# Mutating a minibinder against a bacterial 2-iminobutanoate/2-iminopropanoate deaminase

The target was a bacterial 2-iminobutanoate/2-iminopropanoate deaminase.

Target sequence: MKVVHSDKAPKALGPYAQAIETNGMIFCSGQTGIDPATNTLVDGLEAQTRQVLSNLGVVLQEAGSSPSRVIKTTVFLADMQDFPVMNEIYGEFFGEHKPARTTVQVAGLPLDARVEIECIALAG

Starting binder: GREELKLTVELENFVVKTFYEERNGKPAYGLWAKKKGAEAVTDVYIAESEEEFREIIEELARQ

Predicted structure:
């Protein structure tokens, strides 16, 4: 088991790793739209979604993986009405690659974030 | 305005989507680089300065 850590992603806010690599797979913790430079949540759904995906991307890259190796995502939304905007940006990030995906509305997210995404990927 | 801070930069071997935001007086640049022929973004960067942003673009252009 290998702990994955990137200084280019937000510092963990609690007792968890950014990702764990084991058995040829990478299990990434959910990311919110925290800007790693300021450690603050960015404003707005579109900016938060781009930041979430960027944070996941740098963690994957640190592990030697990439977005094309993601096999499962889970998208947590504070409000399902945000789905179309999230989905468009998600599509820009993954392109023609299509991970298995679950999307759910939740009662709340850390820091009152509007979106959180976690993923599982194949190791590099 | 800030709504116009998304740009696409085409390099020899990459298409790079960039997005800029200024937060608390500090720049934040996201870069999603896709190697031509790839299905998804292949390289992800978050730059904290214009200098770092330019260095990333120049490095991708050399690849």
């Amino acid at each position: 088991m290998k702990v994955v850590h990137s200084d280019k992603a937000p510092k963990a806010l609690g007792p968890y790793a950014q990702a764990i690599e084991t058995n040829g797979m990478i299990f990434c913790s959910g990311q919110t739209g925290i800007d790693p430079a300021t450690n603050t949540l960015v404003d707005g759904l579109e900016a938060q979604t781009r930041q979430v995906l960027s944070n996941l991307g740098v963690v994957l890259q640190e592990a030697g993986s990439s977005p094309s190796r993601v096999i499962k995502t889970t998208v947590f939304l504070a409000d399902m009405q945000d789905f179309p905007v999230m989905n468009e940006i998600y599509g820009e990030f993954f392109g023609e690659h299509k991970p298995a995906r679950t999307t759910v509305q939740v009662a709340g997210l850390p820091l009152d974030a509007r979106v959180e995404i976690e993923c599982i990927a194949l190791a590099g | 305005g800030r709504e116009e801070l998304k740009l696409t930069v085409e390099l020899e071997n990459f298409v790079v989507k960039t997005f800029y935001e200024e937060r608390n007086g500090k720049p934040a640049y996201g870069l999603w680089a896709k190697k031509k022929g790839a299905e998804a973004v292949t390289d992800v960067y978050i730059a904290e300065s214009e200098e770092e942003f330019r260095e990333i673009i120049e490095e991708l252009a050399r690849q």

Every structure and effect described here was computed by a prediction model, not measured.

## E4V

The first candidate put valine in place of the binder's E4, a loop residue with no steady target contact. In this variant, the binder's predicted hold on the target was much stronger. V4 packed against the target's A47, and removing a negative charge near the target's E46 may also have helped. This candidate became the running best.

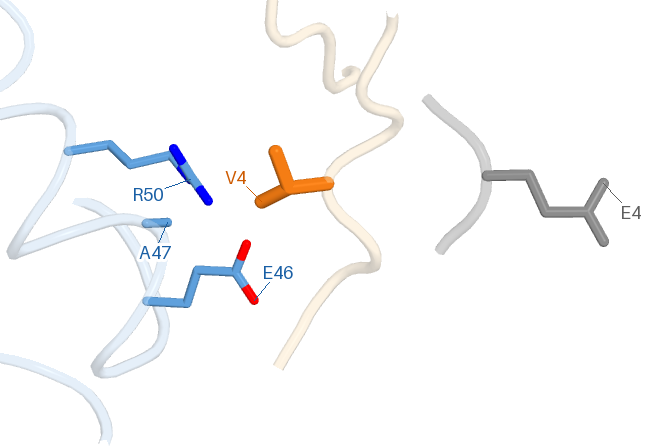
E4V near the target's E46, A47 and R50, with the old binder laid onto the new pose, the old side chain gray, the new one orange and target residues blue. Each close-up shows one of several predicted models, with close polar atoms joined by dashes; the text counts only contacts that most of the models share.

## K6D and V41M

On the binder's first strand, K6 formed a salt bridge with the target's E46 and lay near the like-charged R50. The binder's loop residue V41 rested on the target's P67 and F93, with a backbone hydrogen bond to F93. Both were mutated, and the predicted outcome for binding was a steep decline.

D6 paired with the target's R50 instead of E46, M41 kept F93 but lost P67, and the binder's V4 left A47. Either mutation could have been responsible, and neither was kept.

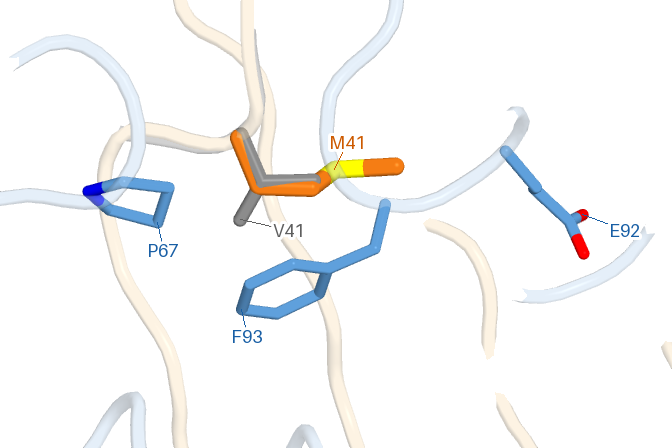
V41M beside the target's P67, E92 and F93.

## E39F

The binder's loop residue E39 lay against the target's E96 and H97, bonding backbone to backbone with E96. With phenylalanine there, affinity was predicted to fall. F39 made the same contacts, so they do not explain the decline. The running best kept E39.

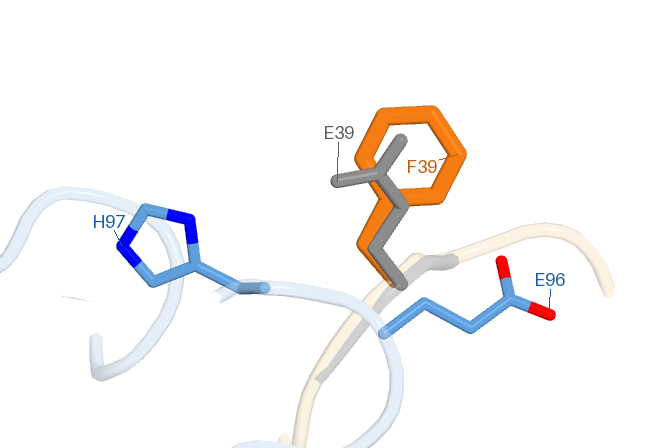
E39F with the target's E96 and H97.

## K6H

Histidine replaced the binder's K6, the salt bridge partner of the target's E46. This variant's modelled hold was much weaker, and it was set aside. H6 packed against and hydrogen bonded to the target's R50, but the bridge was gone, as was the contact between the binder's V4 and the target's A47. A shorter, mostly neutral side chain probably could not stand in for lysine beside an acidic partner.

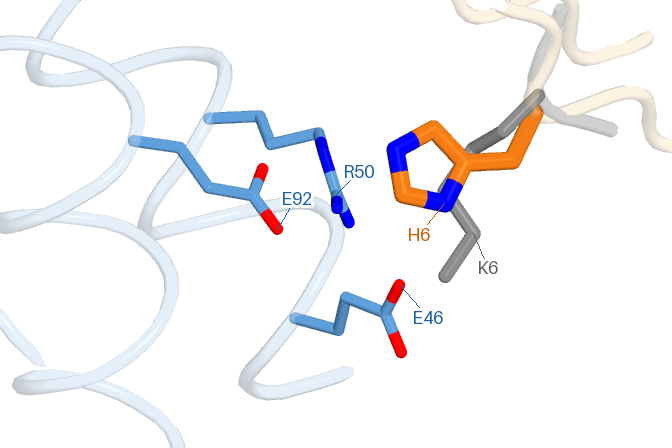
K6H among the target's E46, R50 and E92.

## R2G and E48H

Two binder loop residues changed together: R2, which only grazed the target's D43, and E48, which rested on its A37. The computed result for binding was an improvement, and both mutations entered the running best.

G2 had no steady contact, while H48 kept A37 and added a hydrogen bond to the target's D35. A salt bridge from the binder's E52 to the target's K8 disappeared. Trading an acid for a hydrogen bond donor near D35 is a plausible benefit, but neither mutation was tested alone.

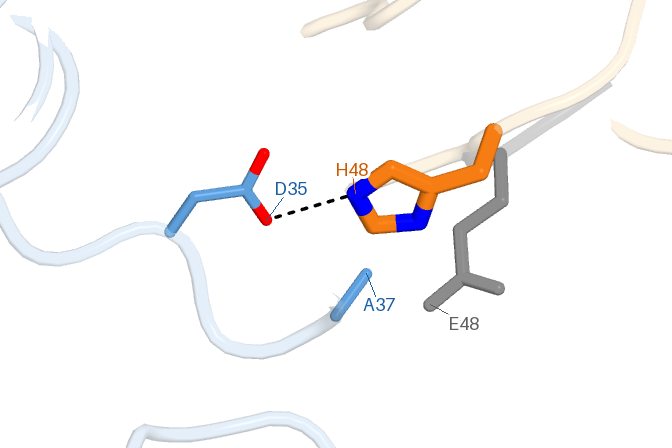
E48H next to the target's D35 and A37.

## E39K

This candidate reversed the charge of the binder's E39, which sat against the target's E96 and H97. With lysine there, affinity was expected to hold about steady, and the running best stood. K39 retained both contacts and the backbone hydrogen bond, but formed no salt bridge with E96. Charge seemed to matter little at a position bonded through its main chain.

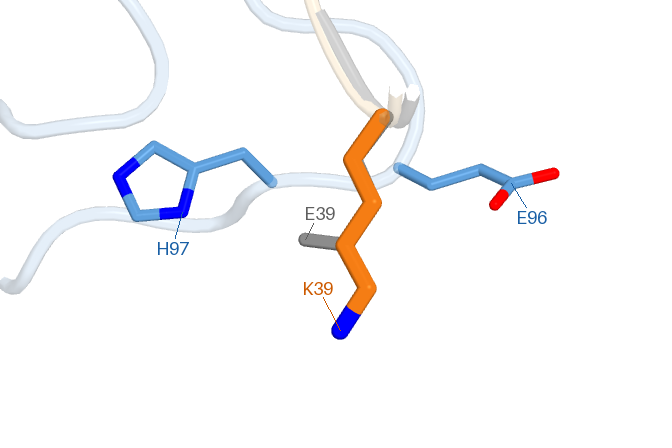
E39K alongside the target's E96 and H97.

## W32L

W32, on the binder's third strand, packed against the target's helical residues R50, L53, I89, E92 and F93 and hydrogen bonded to S54. In the W32L variant, the predicted grip was far weaker. The binder could not be placed with confidence, so no new contacts could be read. Leucine probably lacked the breadth to cover this patch, and its side chain cannot hydrogen bond. W32 stayed.

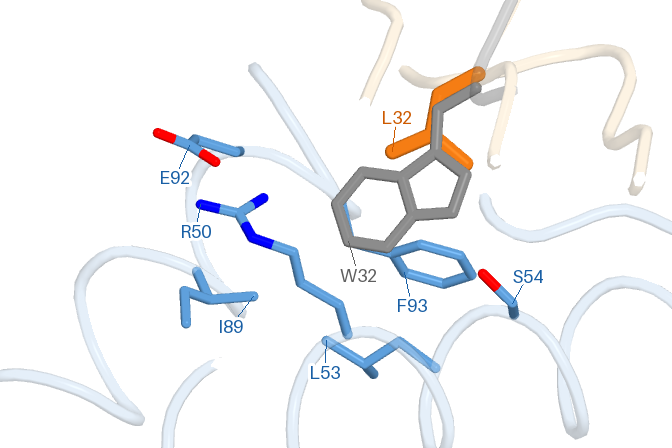
W32L with the target's R50, L53, S54, I89, E92 and F93.

## R23K

On the binder's second strand, R23 lay against the target's D35 and V42, forming a salt bridge with D35 and a hydrogen bond with Q51. It was changed to lysine, and predicted binding declined.

K23 turned instead to the target's D43 and the backbone of its L41, while the binder's E39 lost touch with the target's H97. Positive charge alone was apparently not enough: arginine's flat, branched tip can serve several partners at once. The mutation was dropped.

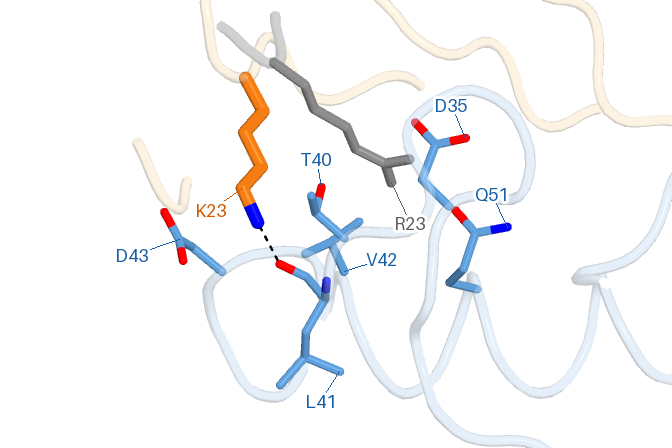
R23K amid the target's D35, T40, L41, V42, D43 and Q51.

## F19K

The binder's F19, also on the second strand, leaned on the target's R50. With lysine in its place, affinity was predicted to fall sharply. K19 gained a salt bridge to the target's E46 but pressed a positive charge against R50. The binder's V4 also lost the target's E46 and A47, and its V41 lost P67. An aromatic ring likely suited the arginine's flat face better, and F19 was retained.

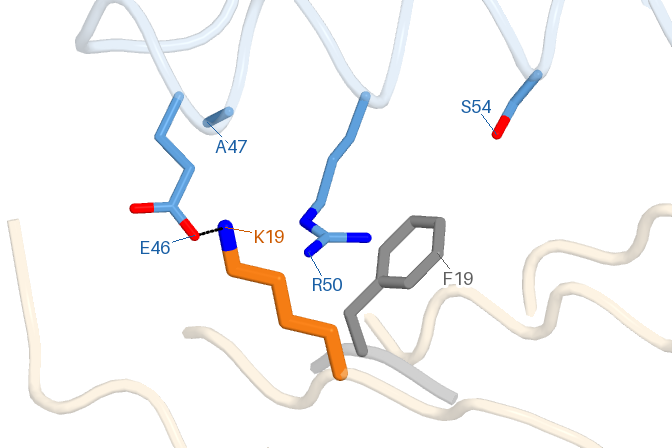
F19K near the target's E46, A47, R50 and S54.

## E21R and V41R

Arginines replaced the binder's E21, a second-strand residue that just brushed the target's A47, and V41, which sat on the target's P67 and F93. The double variant's computed hold was weaker, so neither was carried forward.

R21 took over the target's D35, V42 and Q51, while the binder's R23 gave up its bonds there and reached the backbone of the target's L41. The binder's R41 kept its packing but traded the backbone bond with F93 for a bond to the target's E92 backbone. The arginines at 21 and 23 may have competed, though V41R could also have been at fault.

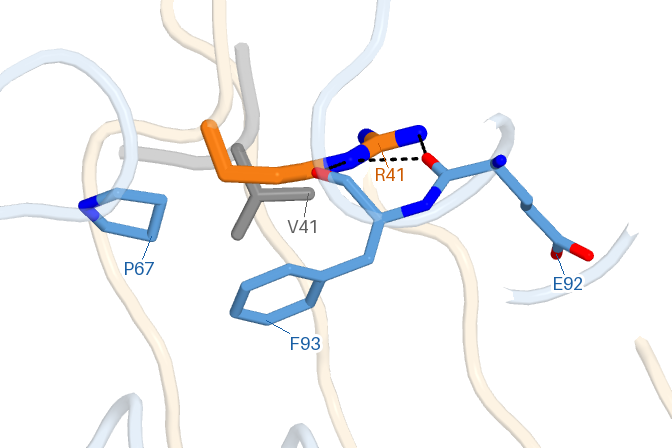
V41R beside the target's P67, E92 and F93.

## V44R

On the binder's fourth strand, V44 nestled against the target's S54, G57 and F93, and its backbone bonded to Q61. After a change to arginine, the modelled outcome was a large loss of binding.

R44 hydrogen bonded to Q61 and the G57 backbone but lost F93. Elsewhere, the binder's K6 switched from the target's E46 to E88 and E92, and its V4 and V41 lost packing. This suggests that the long side chain pushed the binder out of position. The running best kept valine.

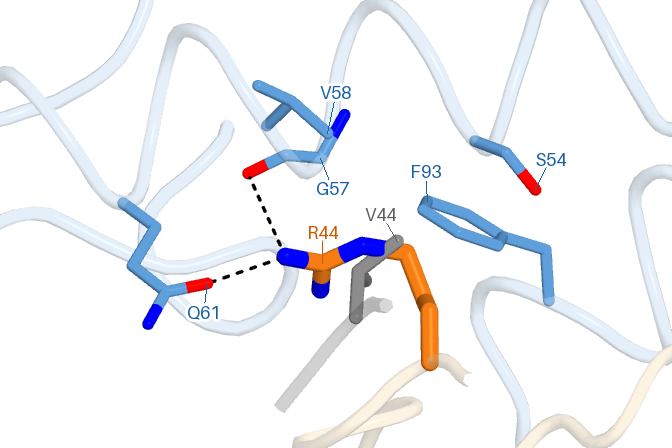
V44R with the target's S54, G57, V58, Q61 and F93.

## E39H

Histidine was tried at the binder's E39, in the loop touching the target's E96 and H97. With this mutation, predicted affinity stayed roughly level. H39 made backbone hydrogen bonds to both residues and a further bond to E96, perhaps merely replacing bonds to water. The running best did not change.

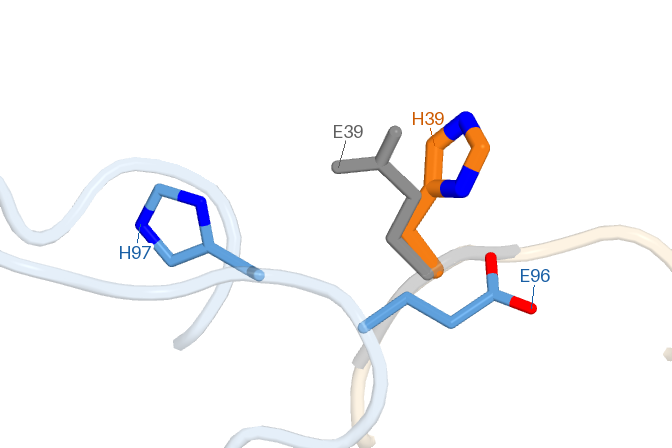
E39H next to the target's E96 and H97.

## F19E

Glutamate replaced the binder's F19, the ring resting on the target's R50. In this variant, the expected hold was far weaker, and it was discarded.

E19 formed a salt bridge with R50 but sat near the target's negatively charged E46. The binder's K17 picked up the target's E92, while its V4 lost E46 and A47. With opposite target charges side by side, either charge at position 19 probably met repulsion as well as losing the ring.

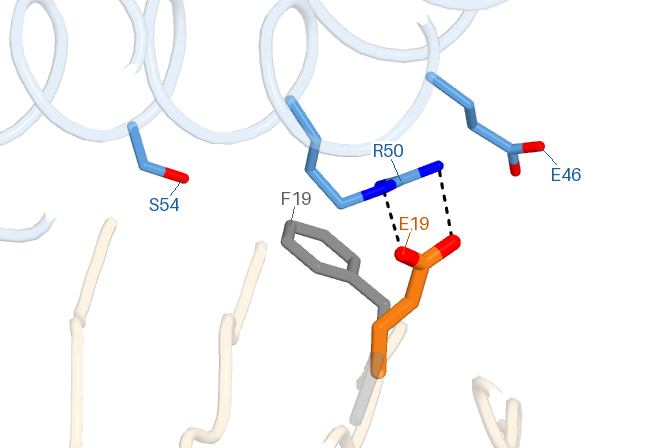
F19E among the target's E46, R50 and S54.

## F19M

The binder's F19, packed against the target's R50, was next changed to methionine. Predicted binding dropped steeply, so phenylalanine remained. M19 still touched R50, leaving no lost partner to explain the result. Since an uncharged replacement also fared badly, the common factor was likely the missing aromatic ring, which can form a cation–π interaction with arginine.

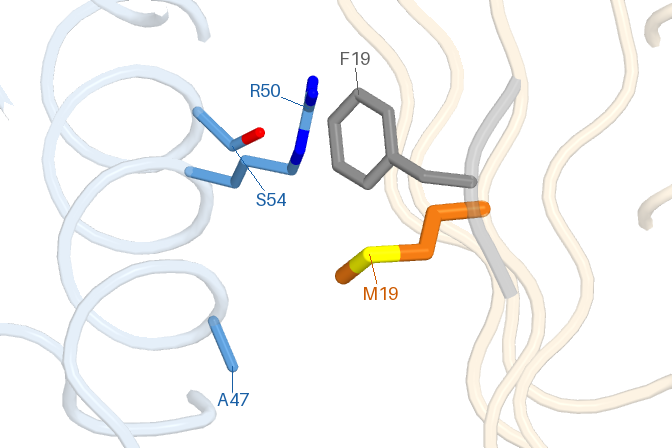
F19M near the target's A47, R50 and S54.

## W32I

The binder's W32 spanned the target patch that includes L53, I89 and F93. With isoleucine there, affinity was predicted to plunge, and the candidate was not kept. As with leucine, no reliable binding pose emerged. Being hydrophobic seemed insufficient without tryptophan's size or its hydrogen bond to the target's S54.

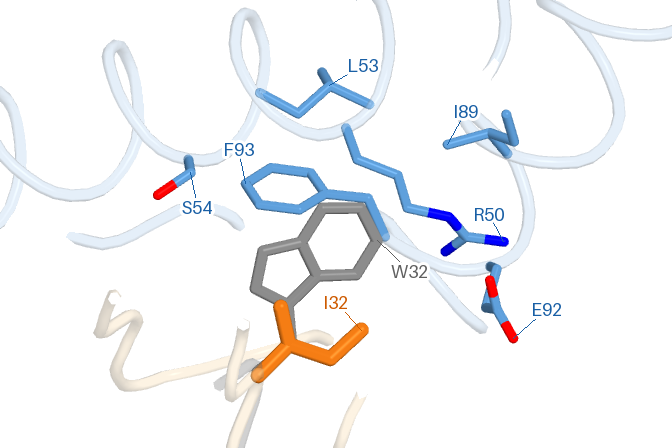
W32I with the target's R50, L53, S54, I89, E92 and F93.

## K6D

This time aspartate alone replaced the binder's K6, which bridged to the target's E46. The variant's modelled grip was much weaker, and lysine stayed. D6 scarcely reached the target's R50, and the binder's V4 lost contact with E46. A short acid was probably a poor neighbor for E46. K6D could thus have accounted for the earlier decline alongside V41M, whose own effect remained unknown.

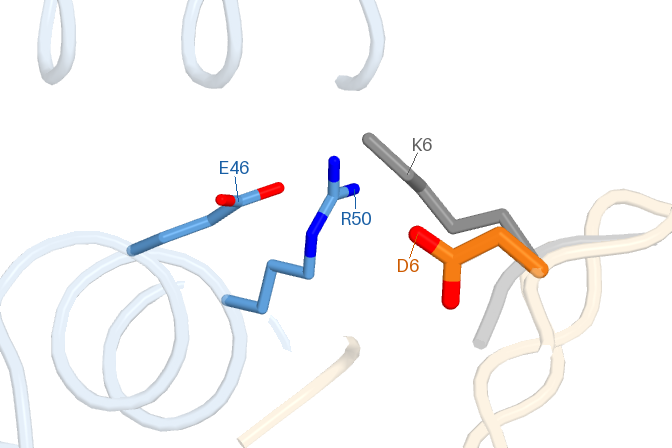
K6D beside the target's E46 and R50.

## G30L

G30, on the binder's third strand, had no steady contact with the target. It was changed to leucine, and predicted binding improved, making this the running best.

L30 packed against the target's R50 and Q51, probably filling space that glycine had left empty. The binder's V4 lost the target's E46 and A47, and its K6 lost the bridge to E46, so those contacts were apparently dispensable with L30 present.

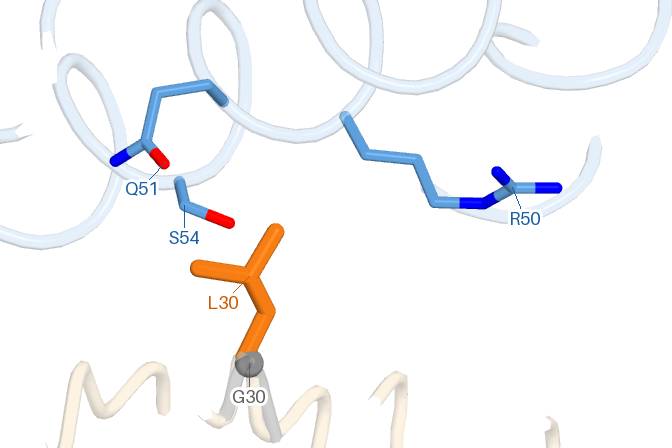
G30L near the target's R50, Q51 and S54.

## The final design

The overall best carried R2G, E4V, G30L and E48H. It was predicted to bind far better than the starting design, with a confidently modelled interface.

Final binder: GGEVLKLTVELENFVVKTFYEERNGKPAYLLWAKKKGAEAVTDVYIAHSEEEFREIIEELARQ

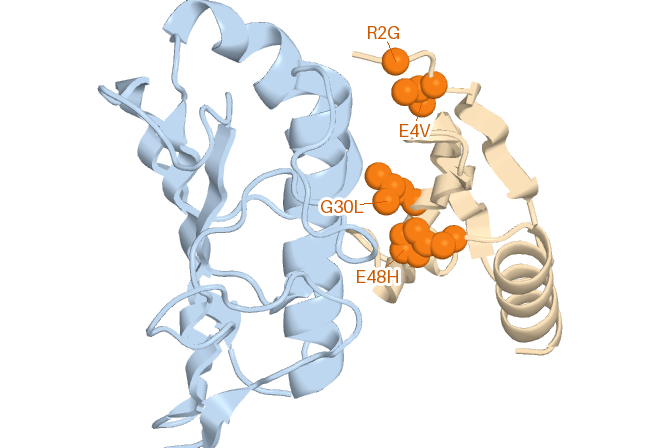
The final complex, with the target pale blue, the binder pale orange and side chains that differ from the start as orange spheres.

## What this target wants from a binder

The predictions favored an aromatic center: the binder's W32 across the target's L53, I89 and F93, and its F19 against R50, joined there by leucine at binder position 30. Around that center, they favored arginine at binder position 23 for the target's D35 and Q51, and a compact valine at 44 against its G57 and F93. The binder's A40, V41 and I46 supplied further packing, though none was mutated alone.

Toward the binder's edges, valine beat glutamate at position 4 and lysine beat histidine and aspartate at 6, both before L30 was added. Histidine at 48 was favored together with glycine at 2. Position 39, bonded through its backbone, tolerated glutamate, lysine or histidine but did worse with phenylalanine.

The predictions argued against replacing the aromatic rings, exchanging R23 for lysine or putting a long, charged side chain at 44. New salt bridges and hydrogen bonds repeatedly failed to make up for the loss of a side chain that already fitted.